# Designing an antibody against Glutaredoxin 3

The target is Glutaredoxin 3, or possibly one domain of it: MTKVMMYTLSTCPWCKKTKQWFNDRNIPFDFVDYDKAEKDEQKVIQDRVRKENLTLSFPIVYIDDKVIQGYSPDKYDEMMSKK

The starting antibody Fv, numbered sequentially along each chain: VH: DVQLQESGPSLVKPSQTLSLTCSVTGDLYILGDWSWIRKFPGNRLEYMGYVNYNGFTDYNPSLKSRISITRDTSKNQYYLDLNSVTTEDTATYYCANHVPEYWGQGTLVTVSA VL: DIVLTQSPATLSVTPGNSVSLSCRASQSVDDGLHWYQQKSHESPRLLIKYATRRESGIPSRFRGRGRGTRFRLSINSVETEDFGMYFCQQVESDPLTFGGGTKLEIK

Predicted starting complex, target first:
């Protein structure tokens, strides 16, 4: 079972497009809207982003162990089909 | 601990392109989603648009044909270009993170012949 | 575009009294409304996000409430540092839009 999780902004059109891409394909996912998270959770997310050498720029998509930063349907397809 | 600094000309002639730079320093250097907002005389605020890490943008439709927001991640700099300005583009321009939480000090740009 | 109408345009108050500022949206924005303060010669300062969530470091005398189309910002026992402009912003629908502002001034 492929696990999909993402960090998003509720105000971000590209985050909305990403959620729609997975919804259109009936791929379940969890998400955390960074802008709605409490300060302690925001710090945890910032720390993870730093450790992974990413930028705090949304969406950040995790497919199992792989991370894809940004709206990248071609990369999502690639990761989903290697299952 | 974030410092945002707008820079650019304070006076632009009508029909020219208004070009501004936002420089970002400090602890939140990892922020990669940046927006521009302007405040007109009379205190009306307008969200102009943003750019993300991938260089994808989203612009206010009222500006769509005239606006460009770009970035240089190696310099932590973000840019606003607004083409074909008129006196109605006179405003204080702010760069800010998206959705804005951290704001620059703002720079007044006057469009006048 | 979602139009945010703030009222009153100007609100005069004696320090120590309480006030309530109104923001009305032309269509529902659910809880997606923020409040900002801007004092003279300063950048806007985020006070309240998502209608009711006070930002860290914002005094408890600031309270937000509302959902849908009607929102209020209350300031209990106004202090002299509270005078300035107050803006609401909706973050539910693109493009993001701001209200016209309420000026809070000394009576």
């Amino acid at each position: 079972m492929t696990k999909v999780m993402m960090y998003t902004l509720s105000t971000c059109p590209w985050c909305k497009k990403t959620k729609q891409w997975f919804n259109d394909r009936n791929i379940p996912f969890d998400f955390v809207d960074y802008d709605k998270a409490e300060k302690d959770e925001q710090k945890v997310i910032q720390d993870r982003v730093r450790k992974e050498n990413l930028t705090l720029s949304f969406p950040i998509v995790y497919i199992d162990d792989k991370v894809i930063q940004g709206y990248s349907p071609d990369k999502y397809d690639e990761m989903m089909s290697k299952k | 601990d974030v410092q945002l600094q707008e820079s650019g000309p304070s006076l632009v002639k009508p029909s020219q392109t208004l070009s501004l730079t936002c420089s970002v320093t400090g602890d939140l250097y990892i922020l990669g989603d940046w927006s521009w907002i302007r405040k007109f005389p009379g205190n009306r605020l307008e969200y102009m648009g943003y750019v993300n890490y991938n260089g994808f943008t989203d612009y206010n439709p009222s500006l769509k044909s005239r606006i460009s927001i770009t970035r240089d991640t190696s310099k932590n700099q973000y840019y606003l270009d607004l083409n074909s300005v008129t006196t109605e583009d006179t405003a204080t321009y702010y760069c800010a993170n998206h959705v804005p939480e951290y704001w620059g000090q703002g720079t007044l740009v006057t469009v006048s012949a | 575009d979602i139009v945010l109408t703030q009222s009153p345009a100007t609100l005069s108050v004696t320090p120590g009294n309480s006030v309530s500022l109104s923001c009305r949206a032309s269509q529902s924005v659910d809880d997606g409304l923020h409040w900002y303060q801007q004092k003279s010669h300063e950048s806007p300062r985020l006070l309240i996000k998502y209608a009711t969530r006070r930002e860290s470091g914002i005094p408890s005398r600031f309270r937000g409430r509302g959902r849908g189309t009607r929102f209020r910002l209350s300031i209990n026992s106004v202090e002299t540092e509270d005078f300035g402009m107050y803006f609401c912003q909706q973050v539910e629908s693109d493009p993001l839009t701001f209200g016209g502002g309420t000026k809070l001034e000394i009576k």

Every structure and binding effect here comes from computation, not from experiment.

## 1. What do heavy-chain Tyr50Gly + Asn52Tyr + Phe56Ile and light-chain Tyr50Leu do?

The variant underperforms the starting design in silico. Heavy-chain Tyr52 gains packing on target Cys12, Pro13 and Trp14, and Ile56 still meets Trp14, but Gly50 gives up Pro13. Light-chain Leu50, lacking a hydroxyl, loses the hydrogen bonds to target Ser10 and Asp35. Heavy-chain Asp27 forms a salt bridge with target Arg50, while Ile30 and Leu31 release target Leu56. No single mutation can be blamed.

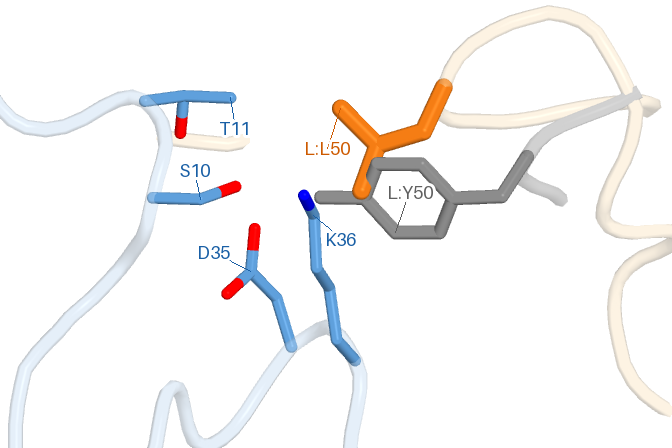
Light-chain Tyr50Leu, old side chain gray and new orange, with target Ser10, Thr11, Asp35 and Lys36 in blue. Throughout, dashed lines are the polar contacts of just the one model drawn; the discussion ignores those that don't recur across predictions.

## 2. How does heavy-chain Asp27Ser + Asn54Phe + Phe56Met + Val99Leu fare?

It is a better predicted binder and becomes the best design so far. In CDR-H2, Phe54 rests on target Ser57 and Gln69, and Met56 reaches Tyr71 as well as Trp14. In CDR-H3, the longer Leu99 packs against target Asp35, while Ser27 in CDR-H1 drops a marginal contact with Arg50. Broader packing may help, but the mutations share the credit.

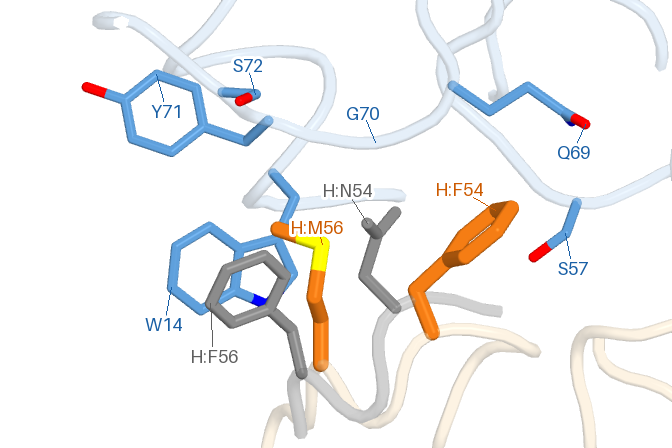
Heavy-chain Asn54Phe + Phe56Met near target Trp14, Ser57, Gln69 and Tyr71.

## 3. What follows from heavy-chain Gly32Asp + Phe54His?

The modelled interface deteriorates sharply, and no reliable binding arrangement emerges. Previously Gly32 formed a backbone hydrogen bond with target Leu56, and Phe54 covered Ser57 and Gln69. A charged side chain may not fit where glycine approaches so closely, though the histidine could also be responsible.

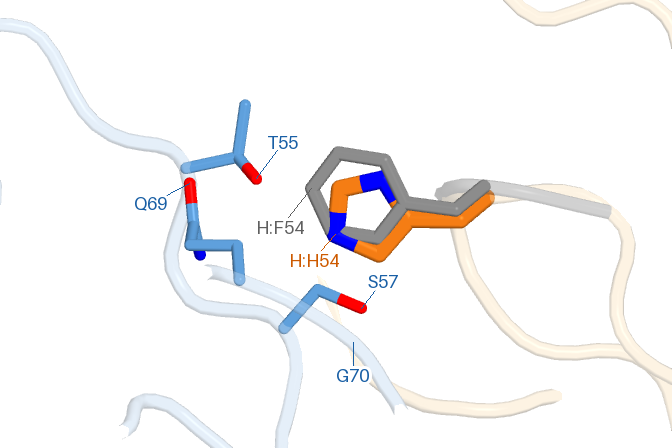
Heavy-chain Phe54His near target Thr55, Ser57, Gln69 and Gly70.

## 4. What does heavy-chain Asp33Met do?

It is predicted to impair binding severely, leaving the antibody's placement uncertain. Asp33, in CDR-H1, hydrogen-bonds to target Ser57 and the backbone of Phe58. Methionine cannot match a carboxylate as an acceptor, so the mutation probably removes a polar anchor.

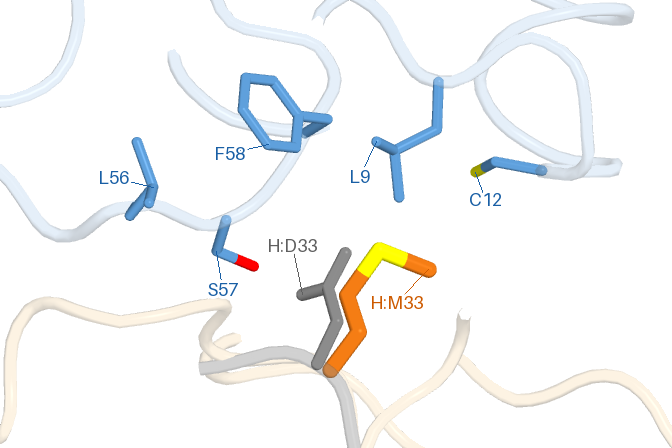
Heavy-chain Asp33Met near target Leu9, Ser57 and Phe58.

## 5. Where does heavy-chain Tyr50Val lead?

It leads to a poorer predicted binder. The tyrosine lay against target Pro13, whereas valine meets Trp14. Other contacts appear, but the backbone hydrogen bonds from heavy-chain Tyr53 to target Ser57 and from Thr57 to target Trp14 disappear. The ring on proline may help position CDR-H2.

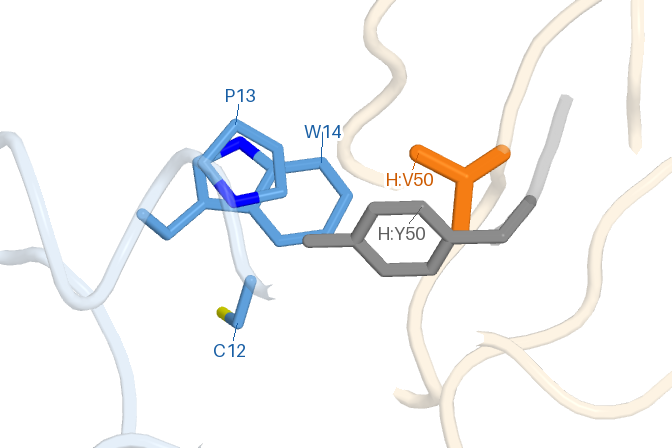
Heavy-chain Tyr50Val near target Cys12, Pro13 and Trp14.

## 6. How does heavy-chain Tyr53Met + Thr57Ile compare?

This variant underperforms in silico. Both positions keep their backbone hydrogen bonds, to target Ser57 and Trp14 respectively, and Met53 packs on Ser57 as well as Thr55. The contacts do not explain the decline.

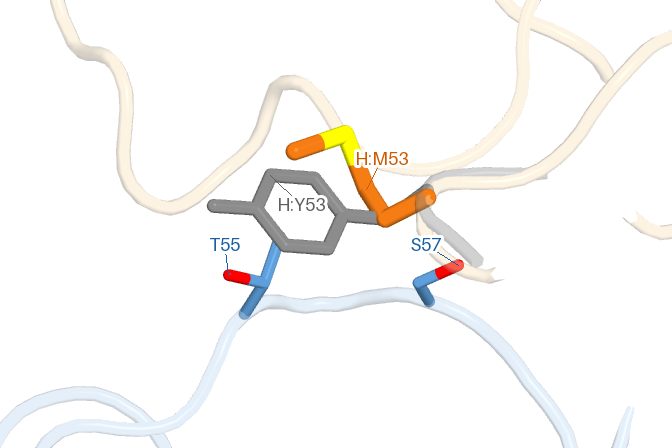
Heavy-chain Tyr53Met near target Thr55 and Ser57.

## 7. What comes of heavy-chain Met56His?

The modelled interface improves, making this the best design so far. Histidine touches target Trp14 and Tyr71 just as methionine did, and heavy-chain Phe54 now also reaches target Gly70. A compact, polar ring may suit these aromatic neighbours better than a flexible chain.

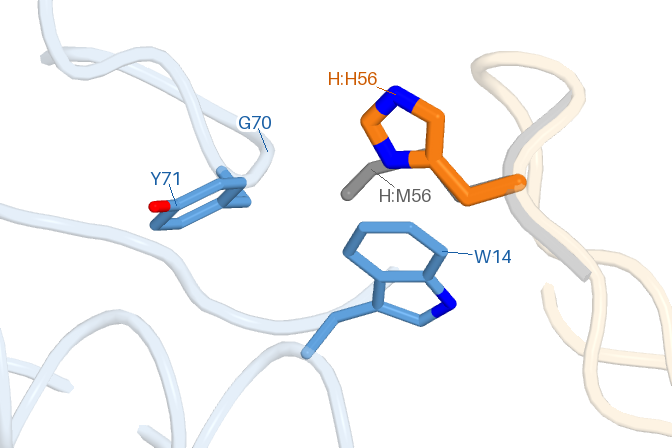
Heavy-chain Met56His near target Trp14, Gly70 and Tyr71.

## 8. What about heavy-chain Phe54Gln + His98Ile?

The pair outperforms the best design so far in silico and is carried forward. Gln54 leaves target Ser57 but stays on Gln69 and Gly70. Ile98 packs against target Leu9, which histidine only grazed. Matching polar with polar and aliphatic with aliphatic is a plausible reason, although neither mutation is tested alone.

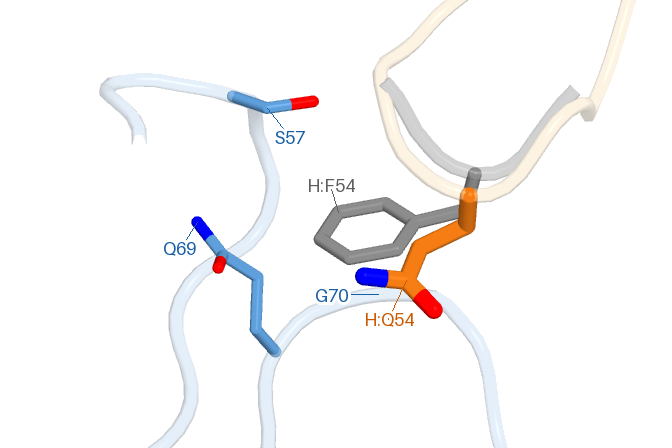
Heavy-chain Phe54Gln near target Ser57, Gln69 and Gly70.

## 9. What is the effect of heavy-chain Ser27Asp?

Predicted binding suffers greatly. Serine had no lasting contact, and the restored aspartate forms a salt bridge with target Arg50. However, heavy-chain Ile30 loses target Val49 and its backbone hydrogen bond to Leu56, and Leu31 also leaves Leu56. As in variant 1, the bridge accompanies a loosened CDR-H1, suggesting that it draws the loop out of place.

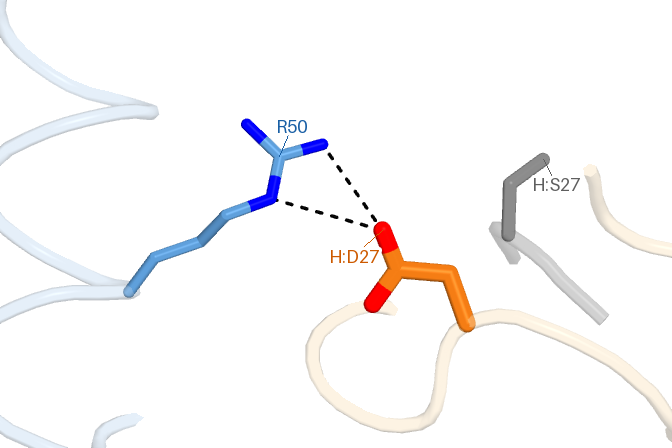
Heavy-chain Ser27Asp near target Arg50, with the old binder laid onto the new pose.

## 10. How do heavy-chain Leu31Val + Tyr50Phe + Glu101Met and light-chain Arg53Lys perform?

They greatly underperform in silico. Heavy-chain Phe50 keeps target Pro13, and light-chain Lys53 keeps the hydrogen bond to the backbone of target Lys36. In the heavy chain, though, the shorter Val31 no longer packs on target Leu56, Ile30 slips off Val49 and Arg50, and neutral Met101 forfeits a salt bridge with Lys39. These losses are the likelier causes.

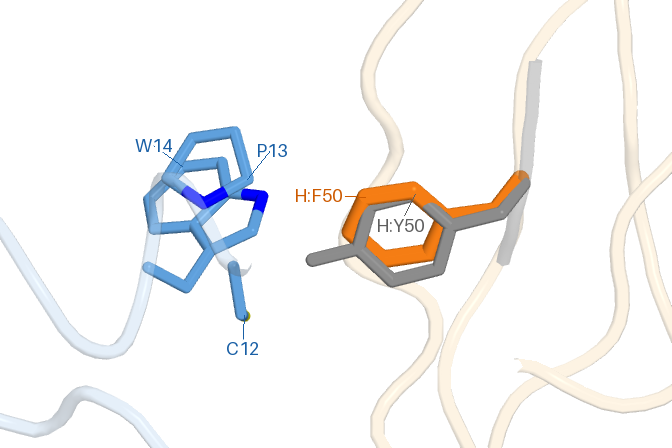
Heavy-chain Tyr50Phe near target Cys12, Pro13 and Trp14.

## 11. What happens with heavy-chain Ile30Thr and light-chain Asp31Asn?

The result is a poorer predicted binder. The smaller, polar Thr30 loses its packing on target Val49 and Arg50 and its backbone bond to Leu56. Uncharged Asn31 cannot maintain the salt bridge with target Lys36. Either loss could matter.

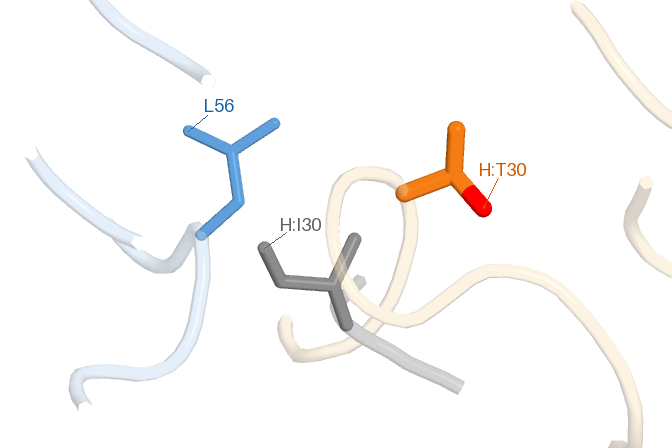
Heavy-chain Ile30Thr near target Leu56, with the old binder laid onto the new pose.

## 12. What does heavy-chain Ile30Val + Asp33Pro + Asp58Ser + Leu99Phe bring?

The modelled interface deteriorates drastically, with no trustworthy arrangement left to inspect. The original residues contacted target Val49, Ser57, Pro13 and Asp35, respectively. Proline cannot make the side-chain hydrogen bonds of Asp33, which makes it a suspect, but only one of several.

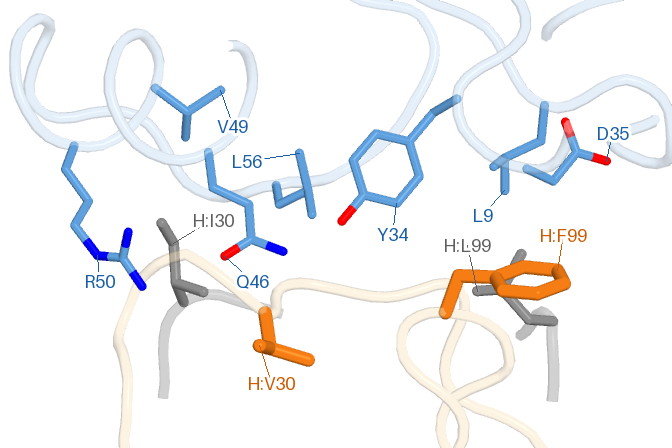
Heavy-chain Ile30Val + Leu99Phe, laid onto the earlier design's pose, near target Leu9, Asp35, Val49 and Arg50.

## 13. How does heavy-chain Tyr29Phe + Asp33Met turn out?

It is a far poorer predicted binder, and its placement is again uncertain. Tyr29 only brushed target Arg50, so losing the Asp33 bonds to target Ser57 and Phe58 is the more probable cause.

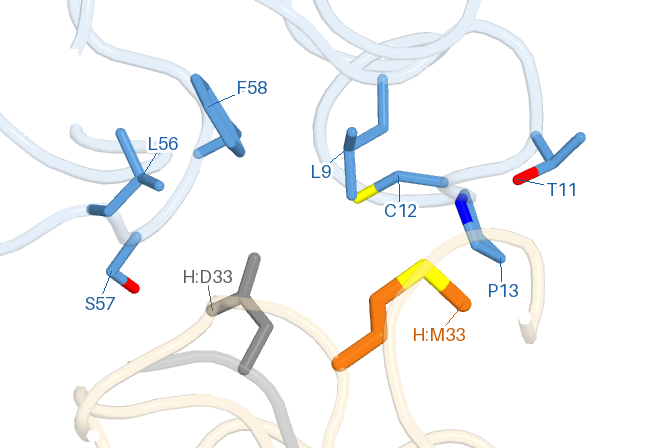
Heavy-chain Asp33Met near target Leu9, Cys12, Ser57 and Phe58.

## 14. What does heavy-chain Asp33Met do alone in the present design?

It underperforms heavily in silico. This time the contacts can be read: methionine lies against target Leu9, without the hydrogen bonds to Ser57 and Phe58. CDR-H1 also shifts, with Tyr29 replacing Ile30 at target Arg50 and Leu56. The aspartate appears to hold the loop in register.

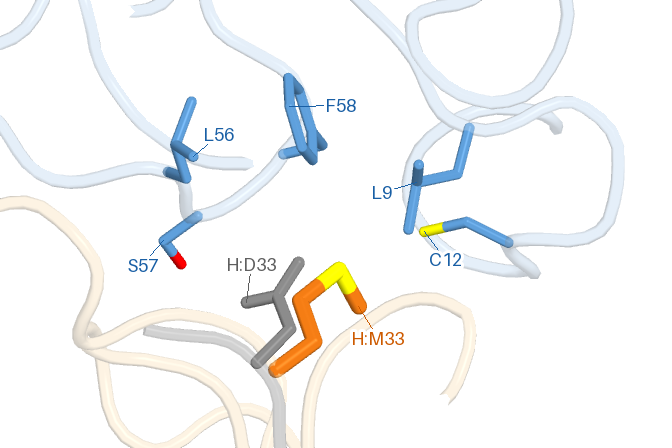
Heavy-chain Asp33Met near target Leu9, Leu56, Ser57 and Phe58.

## 15. And heavy-chain Ile30Pro + Asp33Met?

This pair is predicted to impair binding greatly. Met33 packs on target Leu9, Ser57 and Phe58, but that apparently cannot replace the aspartate's hydrogen bonds. Pro30, which has no backbone NH, loses the bond to target Leu56 along with the packing on Val49 and Arg50.

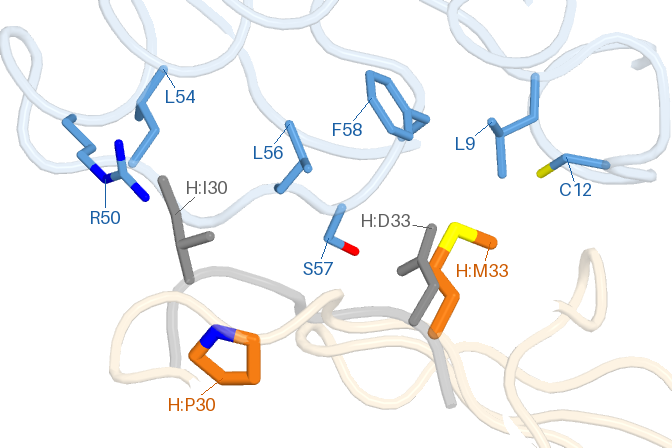
Heavy-chain Ile30Pro + Asp33Met near target Leu9, Arg50, Leu56, Ser57 and Phe58.

## 16. What results from heavy-chain Tyr53Val and light-chain Pro95Asn?

Predicted binding is essentially unchanged, and the variant is not kept. Val53 retains the backbone bond to target Ser57 and trades packing on Thr55 for Ser57 and Gln69, so a ring seems dispensable here. Heavy-chain Ile30 loses target Val49, while light-chain position 95 has no persistent contact in either form.

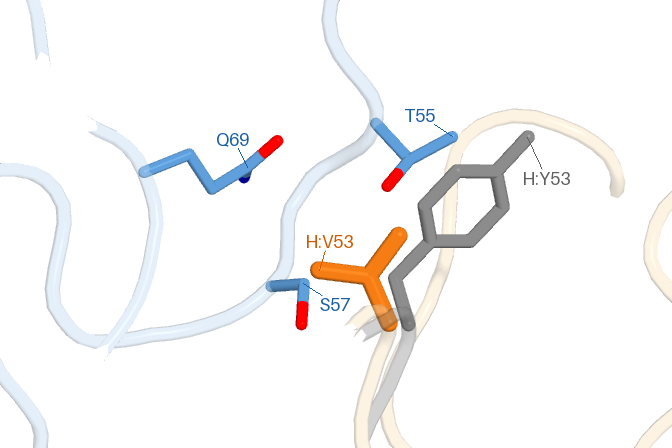
Heavy-chain Tyr53Val near target Thr55, Ser57 and Gln69.

## 17. How does heavy-chain Leu28Thr fare?

The modelled interface deteriorates. Neither side chain holds onto the target, yet heavy-chain Ile30 comes away from target Val49 and Arg50. Leucine may support the shape of CDR-H1 from behind.

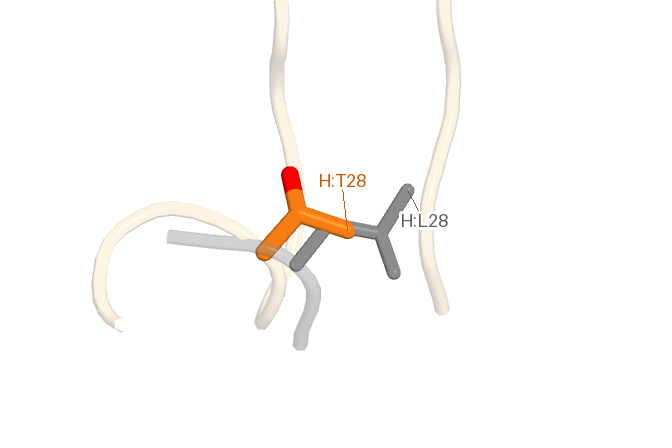
Heavy-chain Leu28Thr, with no target residue near enough to draw.

## 18. What do heavy-chain Ile98Ala and light-chain Ser56Glu do?

They give a poorer predicted binder. Alanine is too short to do more than graze target Leu9. Light-chain Glu56, like the serine, only skims target Lys39, and heavy-chain Glu101 loses its salt bridge to that lysine. Both losses may contribute.

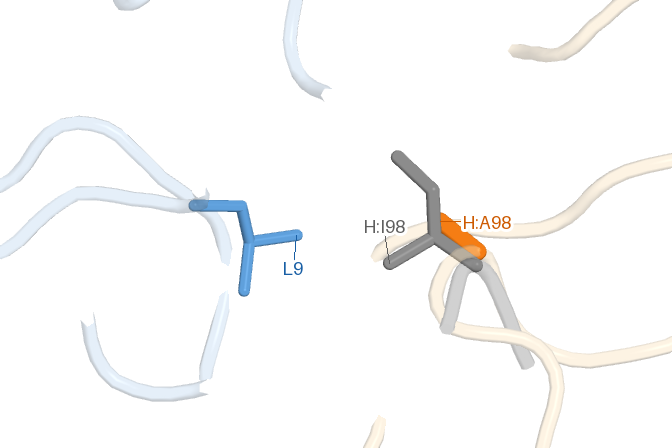
Heavy-chain Ile98Ala near target Leu9.

## What does this target want from a binder?

Variant 8 is the best overall and a far better predicted binder than the start, with a confidently modelled interface. It carries heavy-chain Asp27Ser + Asn54Gln + Phe56His + His98Ile + Val99Leu.

Its sequence is: VH: DVQLQESGPSLVKPSQTLSLTCSVTGSLYILGDWSWIRKFPGNRLEYMGYVNYQGHTDYNPSLKSRISITRDTSKNQYYLDLNSVTTEDTATYYCANILPEYWGQGTLVTVSA VL: DIVLTQSPATLSVTPGNSVSLSCRASQSVDDGLHWYQQKSHESPRLLIKYATRRESGIPSRFRGRGRGTRFRLSINSVETEDFGMYFCQQVESDPLTFGGGTKLEIK

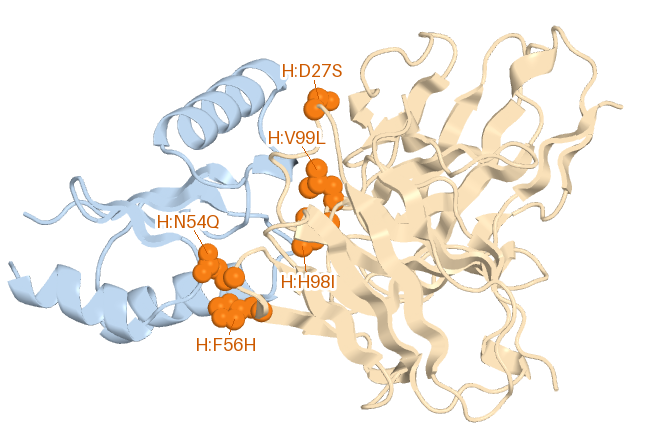
The final complex, target pale blue and binder pale orange, with side chains that differ from the start as orange spheres.

Above all, the predictions favor a well-seated CDR-H1. Heavy-chain Asp33 supplies hydrogen-bond acceptors for target Ser57 and Phe58. Hydrophobic Ile30 and Leu31 cover target Val49, Arg50 and Leu56, Gly32 bonds to the Leu56 backbone, and Leu28 seems to support the loop.

Elsewhere in the heavy chain, they favor an aromatic residue at 50 against target Pro13 and histidine at 56 against Trp14 and Tyr71. With less certainty, they favor glutamine at 54 beside target Gln69, and sizeable aliphatic residues at 98 and 99 against Leu9 and Asp35. The best design also pairs target Lys36 with light-chain Asp31, Lys39 with heavy-chain Glu101 and light-chain Glu55, and Asp35 with the hydroxyl of light-chain Tyr50.

In the heavy chain, the predictions argue against a nonpolar residue at 33, a small one at 50, and aspartate at 27, whose salt bridge appears to cost more in loop contacts than it returns.